Learning a CRAL-TRIO Surface One Swap at a Time

The surface covered here is an exposed strand with a helix beside it. Along the strand run Thr10, Phe12 and Ser14, with basic Arg3 and Lys5 close by; the helix offers Glu27, Ile31, Asp34 and Arg35; Ile44, Leu72, Met95 and Pro119 add greasy patches around them. The target is a CRAL-TRIO domain-containing protein from Chaetomiaceae, and the binder is a minibinder of 94 residues. Every structure and every verdict on binding below is computed; nothing has been tested at the bench.

Target sequence: MVRLKYGIHTVFISAMIDWPFSRLTAELLSILRDRYPDGLTASIRQPQLIPIPASDSDAKVAYALPKNPSDLAQGWKSINARETDVLGKKGVADMSSVAFAFLGPDADEAQPEFVVEVPVLEEEASLRGDDDQED

Starting binder sequence: SKRERYPSVIVAKKGEKTFIADIDFYPGGLATIARPDLSEEEIKEKIEEVKEFLKKTKLSEEIRKNKLKIIEEFKKELIETYGFKDVKYPFENN

A model of the two together, with the target as the first chain:
């Protein structure tokens, strides 16, 4: 099972690590088109919805693993997976958090932008700083 | 195509603020939206809405077990990865 992340969304998919990324993408888009037909929310502060690709032929999806699985705020590292690549051979394990991004026709797959909103409150961010490096 | 949807919530606290994960469960998957702080009244209203839905809806044992497994994993993520201290799923084994 994997945890797919974009903006404020998390989608759990019962994927096996022997799946190709093409199968993961097909299942992800099926869920997103059904649940969020008007698009995805990148941030609570941004009201504009990000459209979901209307057809599978237009639907190129980039994936990333967290730089630190224990702290998603540290950002994401692109997997650079091809559609035929196997999840497990690209570092996706059971219960992995995996960011995704839709690639447009003009997007450079080598430089995808992964948007994941970490639920950090302003007061909690200050208190967290106190715990780690506050002096 | 069309998927059955089963609403739910997880309530999590971090310091003095309350956070809610607004959940729509699907067979074989889960879609969720992270929500900003809600008032105590708004949280109670959300919980009551889900309770009413659960009274009207009978899940197969397979779907119910998979839902509860996903909920436990998401609670674990909220605690271990996001640092929430008080994370509750308020609907028992439903």

The binder lays its third strand along the target's strand, pairing backbone to backbone, while its second helix covers Phe12, Arg3, Lys5 and Leu72. Each step tries swaps on the running best, which at first is the starting design.

Step 1. Say whether Arg3Ile + Thr81Ser + Tyr82Leu raises predicted binding.

Result: It doesn't; predicted binding drops. The running best stays as it is. Binder Arg3, in a loop, gives up a salt bridge with target Glu27 and a hydrogen bond to Ser30. On the second helix, Ser81 loses touch with target Leu72, and Leu82 keeps Val118 and Pro119 but not the hydrogen bond to Lys5. A likely reason is lost polar bonding, though the three swaps can't be separated.

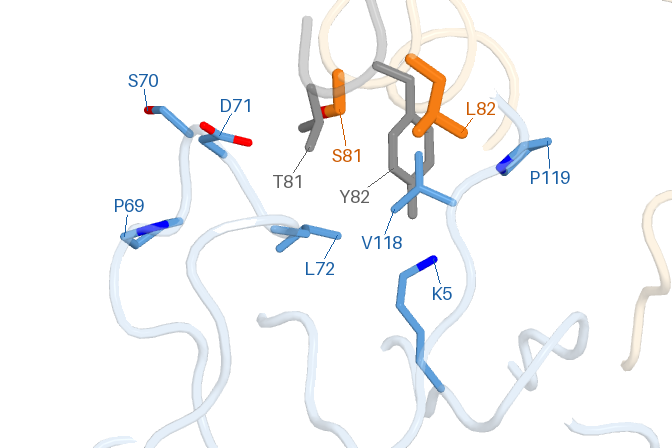
Tyr82Leu and Thr81Ser near target Lys5, Leu72, Val118 and Pro119, with the old side chains gray, the new ones orange and the target's residues blue. These views use one predicted model apiece and draw its polar contacts as dashes; the discussion ignores those that don't recur across predictions.

Step 2. Does Tyr26Asn improve predicted binding, or is it a liability?

Result: Neither; it's predicted to be neutral, and the swap is not kept. Tyr26 sits on the binder's second strand, its ring against target Arg35. Asn26 is smaller and reaches nothing steadily. Since this swap is alone, the inference is fairly clean: in this design, that ring contact contributes little.

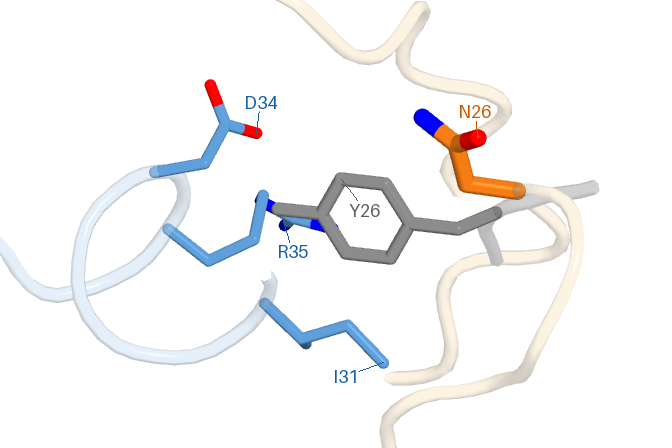
Tyr26Asn near target Ile31, Asp34 and Arg35.

Step 3. Could you possibly give me your verdict on Lys2Arg + Lys17Glu + Gly28Lys: a help, a hindrance, or neither for predicted binding?

Result: Neither, really, by the prediction, so the running best is unchanged. Position 28 is in the loop leading into the binder's third strand, and its backbone pairing with target Ser14 survives. Lys28 does bring a positive charge near target Arg23, while elsewhere binder Asp22 gains a salt bridge with target Arg35. Perhaps these offset each other.

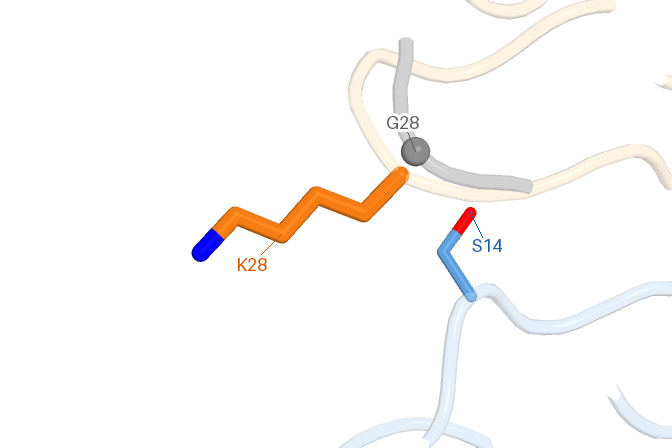
Gly28Lys beside target Ser14.

Step 4. What's the likely effect of Gly28Met + Leu30Trp + Thr81Trp on binding?

Result: Likely a loss, according to the model, and none of the three is carried forward. Yet the new side chains touch more of the target: Met28 meets Trp19 and Glu27, Trp30 adds Met1 to Phe12, and Trp81 spreads over Pro69 to Leu72. The only contact lost is binder Glu77 resting against target Arg3. The contacts don't explain the drop; they do show that more touching need not mean better predicted binding.

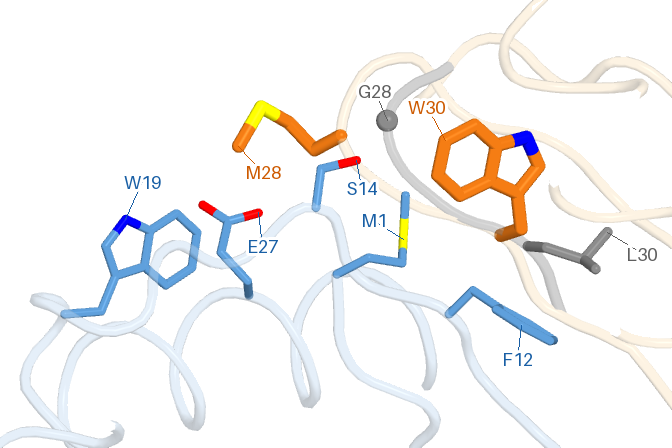
Leu30Trp and Gly28Met near target Met1, Phe12, Ser14, Trp19 and Glu27.

Step 5. Say whether Lys14Asp + Gly15Tyr + Lys17Tyr raises predicted binding.

Result: It doesn't; predicted binding is flat, and the starting design remains the running best. These positions lie at the edge of the interface, around the turn between the binder's first two strands. Asp14 touches target Leu121, Tyr15 touches Glu123 and Tyr17 reaches Ile44. The new contacts bring no visible gain, perhaps because they are peripheral.

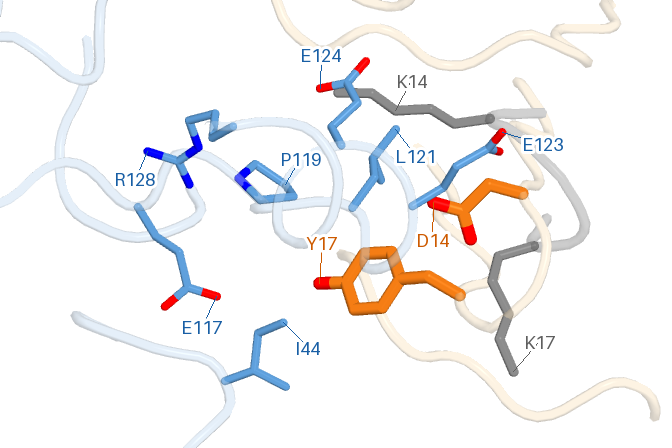
Lys14Asp and Lys17Tyr near target Ile44, Pro119, Leu121 and Glu123.

Step 6. Does Arg5Met + Leu30Val + Glu77Tyr improve predicted binding, or is it a liability?

Result: It's a predicted liability, and all three swaps are dropped. On the second helix, Glu77 holds salt bridges to target Arg3 and Lys5; Tyr77 keeps only Lys5, through a hydrogen bond. Val30 still touches Phe12 but loses the backbone pairing there. Losing a negative charge opposite two positive ones is a plausible cause, though not an isolated one.

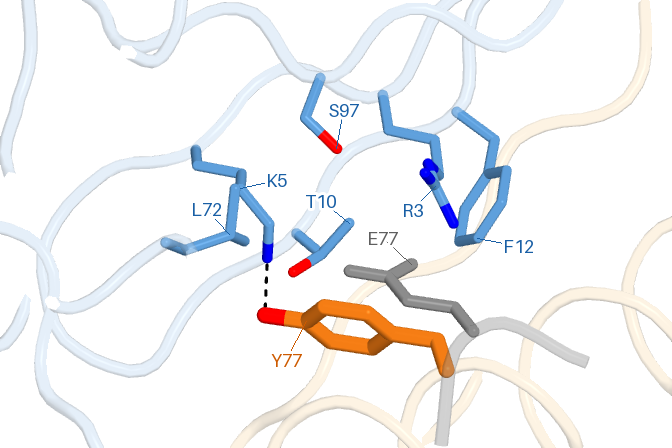
Glu77Tyr near target Arg3, Lys5, Phe12 and Leu72.

Step 7. Could you possibly give me your verdict on Arg5Tyr + Phe19Ile + Ile70Glu: a help, a hindrance, or neither for predicted binding?

Result: A hindrance, and a large one by the prediction; the running best stands. The model no longer places the binder reliably, so the new contacts can't be read. Before the change, binder Ile70 sits against target Met1 and Phe12, and Phe19 against Pro119. Glu70 would put a charge in a greasy spot, which may be part of the trouble, but no single swap can be blamed.

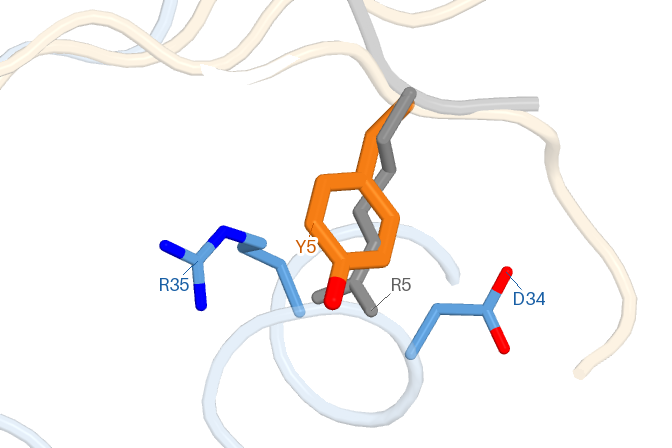
Arg5Tyr near target Asp34 and Arg35.

Step 8. What's the likely effect of Pro36Met on binding?

Result: Likely no real change, says the prediction, so Pro36 stays. It sits in the loop after the third strand, touching target Ile44. Met36 is also greasy but makes no lasting contact. As a lone swap, it suggests that the touch on Ile44 is worth little here.

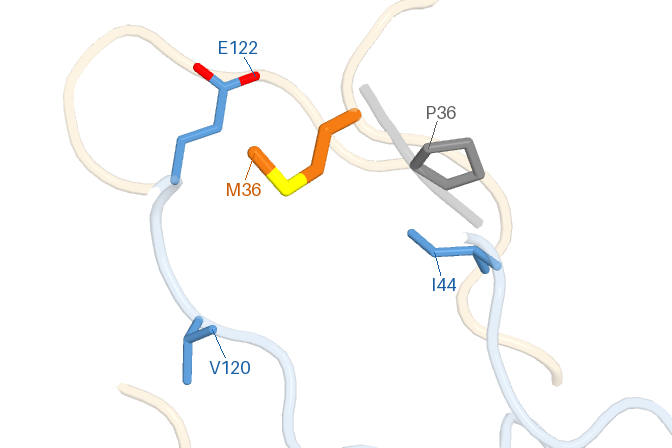
Pro36Met near target Ile44, Val120 and Glu122.

Step 9. Say whether Lys17Ile + Asp24Met + Ile33Asn raises predicted binding.

Result: It does, and this trio becomes the new running best. Met24 gives up a salt bridge with target Arg35 but still lies against it. Asn33, on the third strand, keeps Ile8, His9 and Tyr36 and adds a hydrogen bond to Tyr36. Ile17 touches Leu121. Meanwhile binder Arg5, until now crowded by the like charge of Arg35, forms a salt bridge with Asp34. That better charge match may help, but the share owed to each swap is unknown.

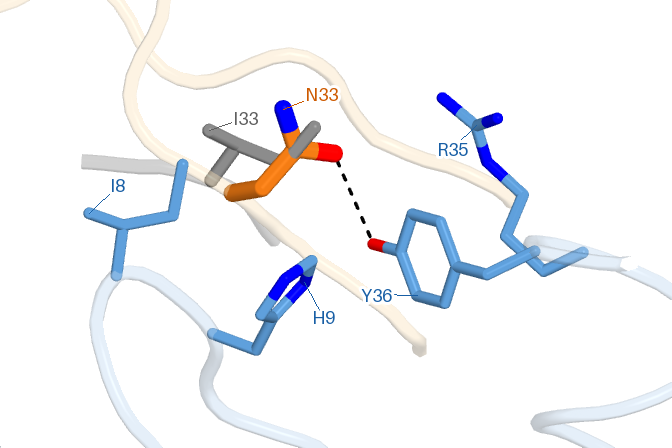
Ile33Asn near target Ile8, His9, Arg35 and Tyr36.

Step 10. Does Ile17Tyr + Glu73Lys + Phe84Leu, made on that new design, improve predicted binding, or is it a liability?

Result: It's a predicted liability, and Ile17, Glu73 and Phe84 all stay. Tyr17 and Leu84 both lose target Leu121, while Lys73, on the second helix, still touches Met95. Binder Ile70 also lets go of Phe12. Less greasy contact is a reasonable inference, but the trio leaves open which swap matters most.

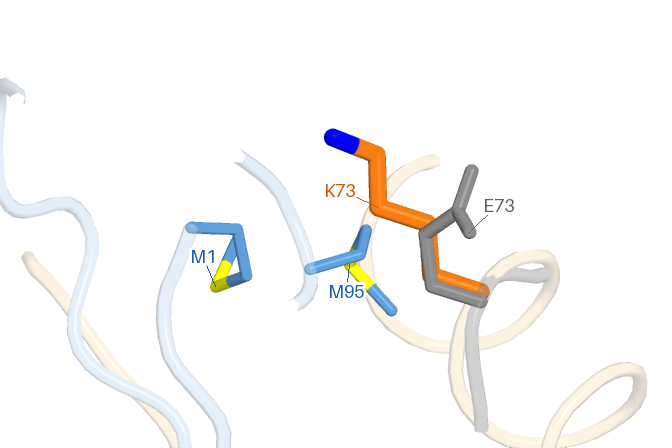
Glu73Lys near target Met1 and Met95.

Step 11. Could you possibly give me your verdict on Leu30Tyr + Phe74Tyr + Glu77Asp: a help, a hindrance, or neither for predicted binding?

Result: A hindrance, with a large predicted loss, so the running best is untouched. Tyr30 keeps both its pairing and its contact with target Phe12, and Asp77 keeps its salt bridges to Arg3 and Lys5. Tyr74, however, no longer rests against Phe12. The added hydroxyl may suit that greasy contact poorly, though the three swaps arrive together.

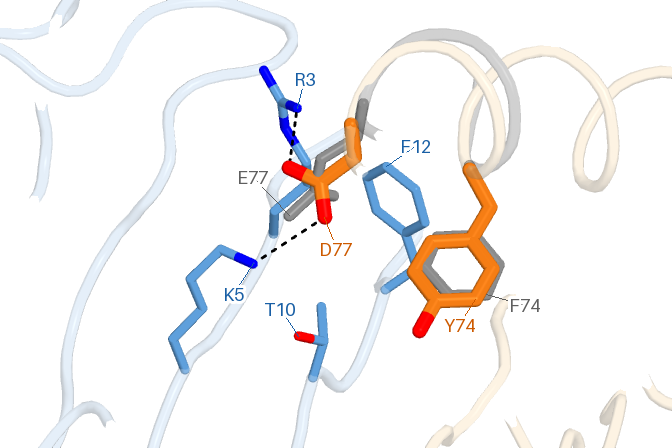
Glu77Asp and Phe74Tyr near target Arg3, Lys5, Thr10 and Phe12.

Step 12. What's the likely effect of Phe84Leu, now on its own?

Result: Likely a loss in binding, by the prediction, and Phe84 is kept. This residue sits in the loop after the second helix, where its ring touches target Leu121. Leu84 is greasy too but smaller, and it loses that contact; binder Ile70 again drops Phe12. The inference is that the larger ring is needed here, and this swap could account for at least part of the loss in step 10.

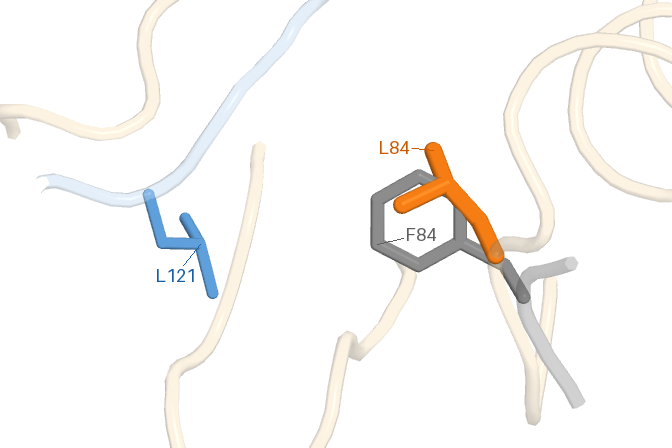
Phe84Leu near target Leu121.

Step 13. Say whether Gly28Thr raises predicted binding.

Result: It does, and Thr28 joins the running best. The backbone bonds to target Ser14 stay, and Thr28 adds a hydrogen bond to Glu27. Gly has no side chain to offer, so a small polar one is the likely source of the gain. Since nothing else changes, the credit belongs to this swap.

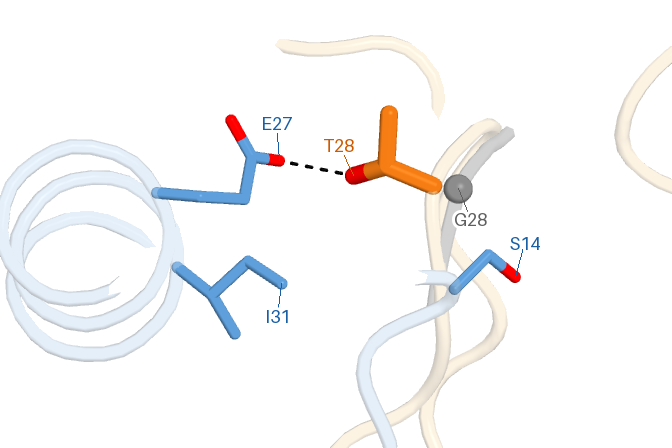
Gly28Thr near target Ser14, Glu27 and Ile31.

Step 14. Does Met24Leu + Leu30Asn + Phe74His improve predicted binding, or is it a liability?

Result: It's a liability, with a large predicted loss, and Met24, Leu30 and Phe74 remain. Oddly, the swapped residues all hold their contacts: Leu24 with target Arg35, Asn30 and His74 with Phe12. What changes is polarity, with two more polar side chains facing a greasy ring. That is a plausible reason, not a proven one.

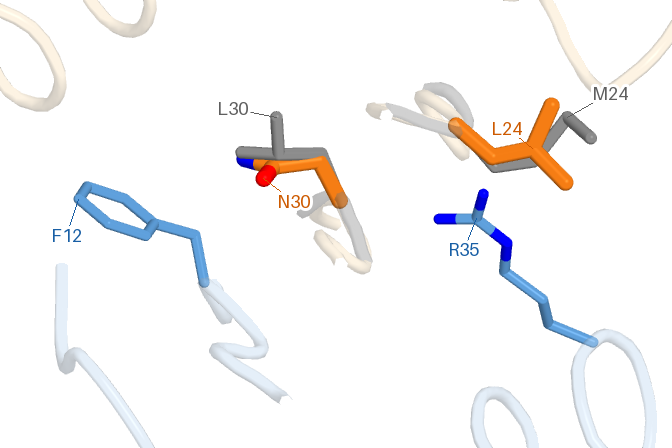
Leu30Asn and Met24Leu near target Phe12 and Arg35.

Step 15. Could you possibly give me your verdict on Lys2Arg + Arg3Phe + Ala34Glu: a help, a hindrance, or neither for predicted binding?

Result: Neither, really, by the prediction, and the running best carries on unchanged. Phe3 loses the salt bridge with target Glu27 and the bond to Ser30, while Glu34 keeps its backbone pairing with Ile8. Flat binding despite those losses hints that Arg3 matters less than its contacts suggest, unless another swap compensates.

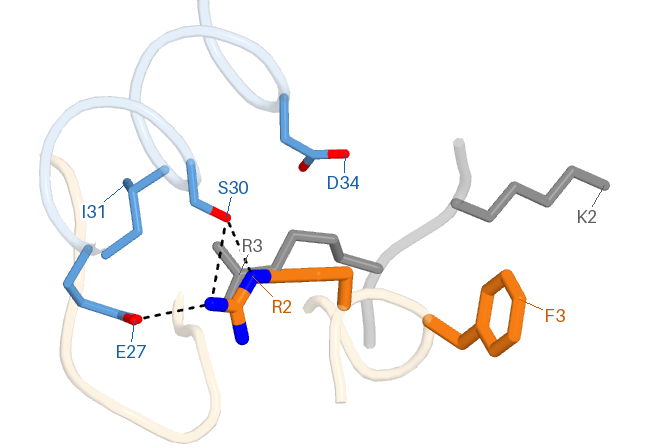
Arg3Phe and Lys2Arg near target Glu27, Ser30, Ile31 and Asp34.

Step 16. What's the likely effect of Thr32Val on binding?

Result: Likely a large loss, by the prediction, so Thr32 stays. It sits mid-strand, paired with target Thr10. Val32 is about the same size and keeps that pairing, but it has no hydroxyl, and the side chain's hydrogen bond to the backbone of Thr10 goes. A backbone bond to Tyr36 and some contacts of binder Asn33 go too. The missing hydroxyl is the likely starting point.

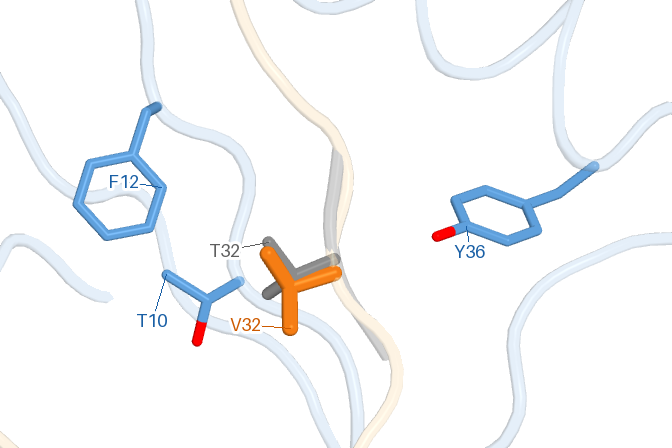
Thr32Val near target Thr10, Phe12 and Tyr36.

Step 17. Say whether Arg3Lys + Phe19Trp + Ala34Leu raises predicted binding.

Result: It does, and all three swaps enter the running best. Lys3 makes no steady contact, Trp19 stays on target Pro119, and Leu34 keeps its pairing with Ile8. Nearby, Lys14 now touches Pro119 and Val120, and Tyr26 bonds to the backbone of Arg35. Thr32's side-chain bond to Thr10 is absent here as well, so that bond alone can't explain step 16. The contacts don't show which swap brings the gain.

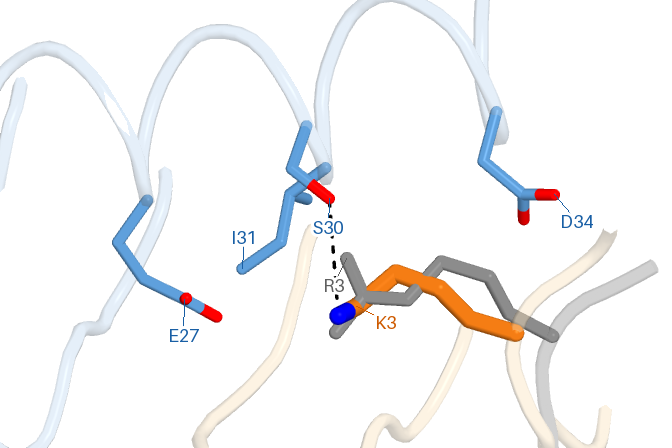
Arg3Lys near target Glu27, Ser30, Ile31 and Asp34.

Step 18. Does Ile17His + Thr32Phe + Pro36Trp improve predicted binding, or is it a liability?

Result: It's a liability, with a large predicted loss, and none of it is kept. Phe32 keeps its pairing and contact with target Thr10, and Trp36 even adds Ile8 to Ile44. Lys14, though, loses Pro119 and Val120, and Arg5 loses a bond to the backbone of Asp34. A bulky ring may disturb the strand at position 32, but the trio can't confirm it.

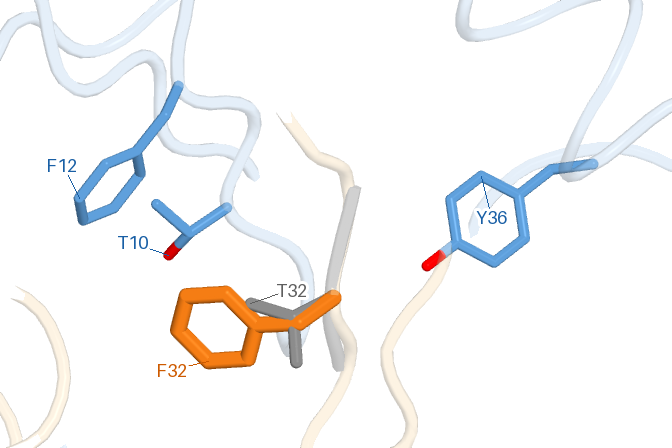
Thr32Phe near target Thr10, Phe12 and Tyr36.

The best design overall is therefore the one from step 17. It differs from the start by Arg3Lys, Lys17Ile, Phe19Trp, Asp24Met, Gly28Thr, Ile33Asn and Ala34Leu, and its predicted binding is far better.

Final binder sequence: SKKERYPSVIVAKKGEITWIADIMFYPTGLATNLRPDLSEEEIKEKIEEVKEFLKKTKLSEEIRKNKLKIIEEFKKELIETYGFKDVKYPFENN

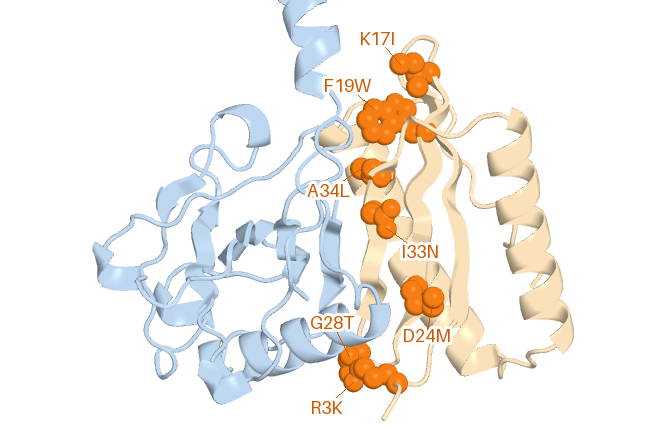
The whole final complex, with the target pale blue, the binder pale orange and the side chains that differ from the start shown as orange spheres.

What does this target want from a binder? The predictions favor a strand paired along target residues Ile8 to Ser14, with Thr at position 32: Val alone costs a lot, and Phe appears in a losing trio. At 28 they favor Thr, which gains on its own, while Lys is flat and Met loses in mixed company. At 84 they favor the full ring of Phe over Leu.

Other lessons are less certain, because the swaps came in groups. Target Phe12 seems to want greasy partners, Leu30 and Phe74; every replacement tried at either position sits in a losing set. Target Arg3 and Lys5 seem to suit an acid at 77, and Tyr82 is best left alone. Arg5 looks useful once it pairs with Asp34. Met24, Asn33 and Trp19 all arrive in winning sets, so they are sensible choices without individual proof.

Some places are forgiving: position 3 takes Lys or perhaps Phe, and Tyr26Asn and Pro36Met were flat when tried alone in the starting design. The things to avoid, on these predictions, are polar or charged side chains against the greasy patch around Phe12, loss of the Thr at 32, and bulk added only for the sake of more contact.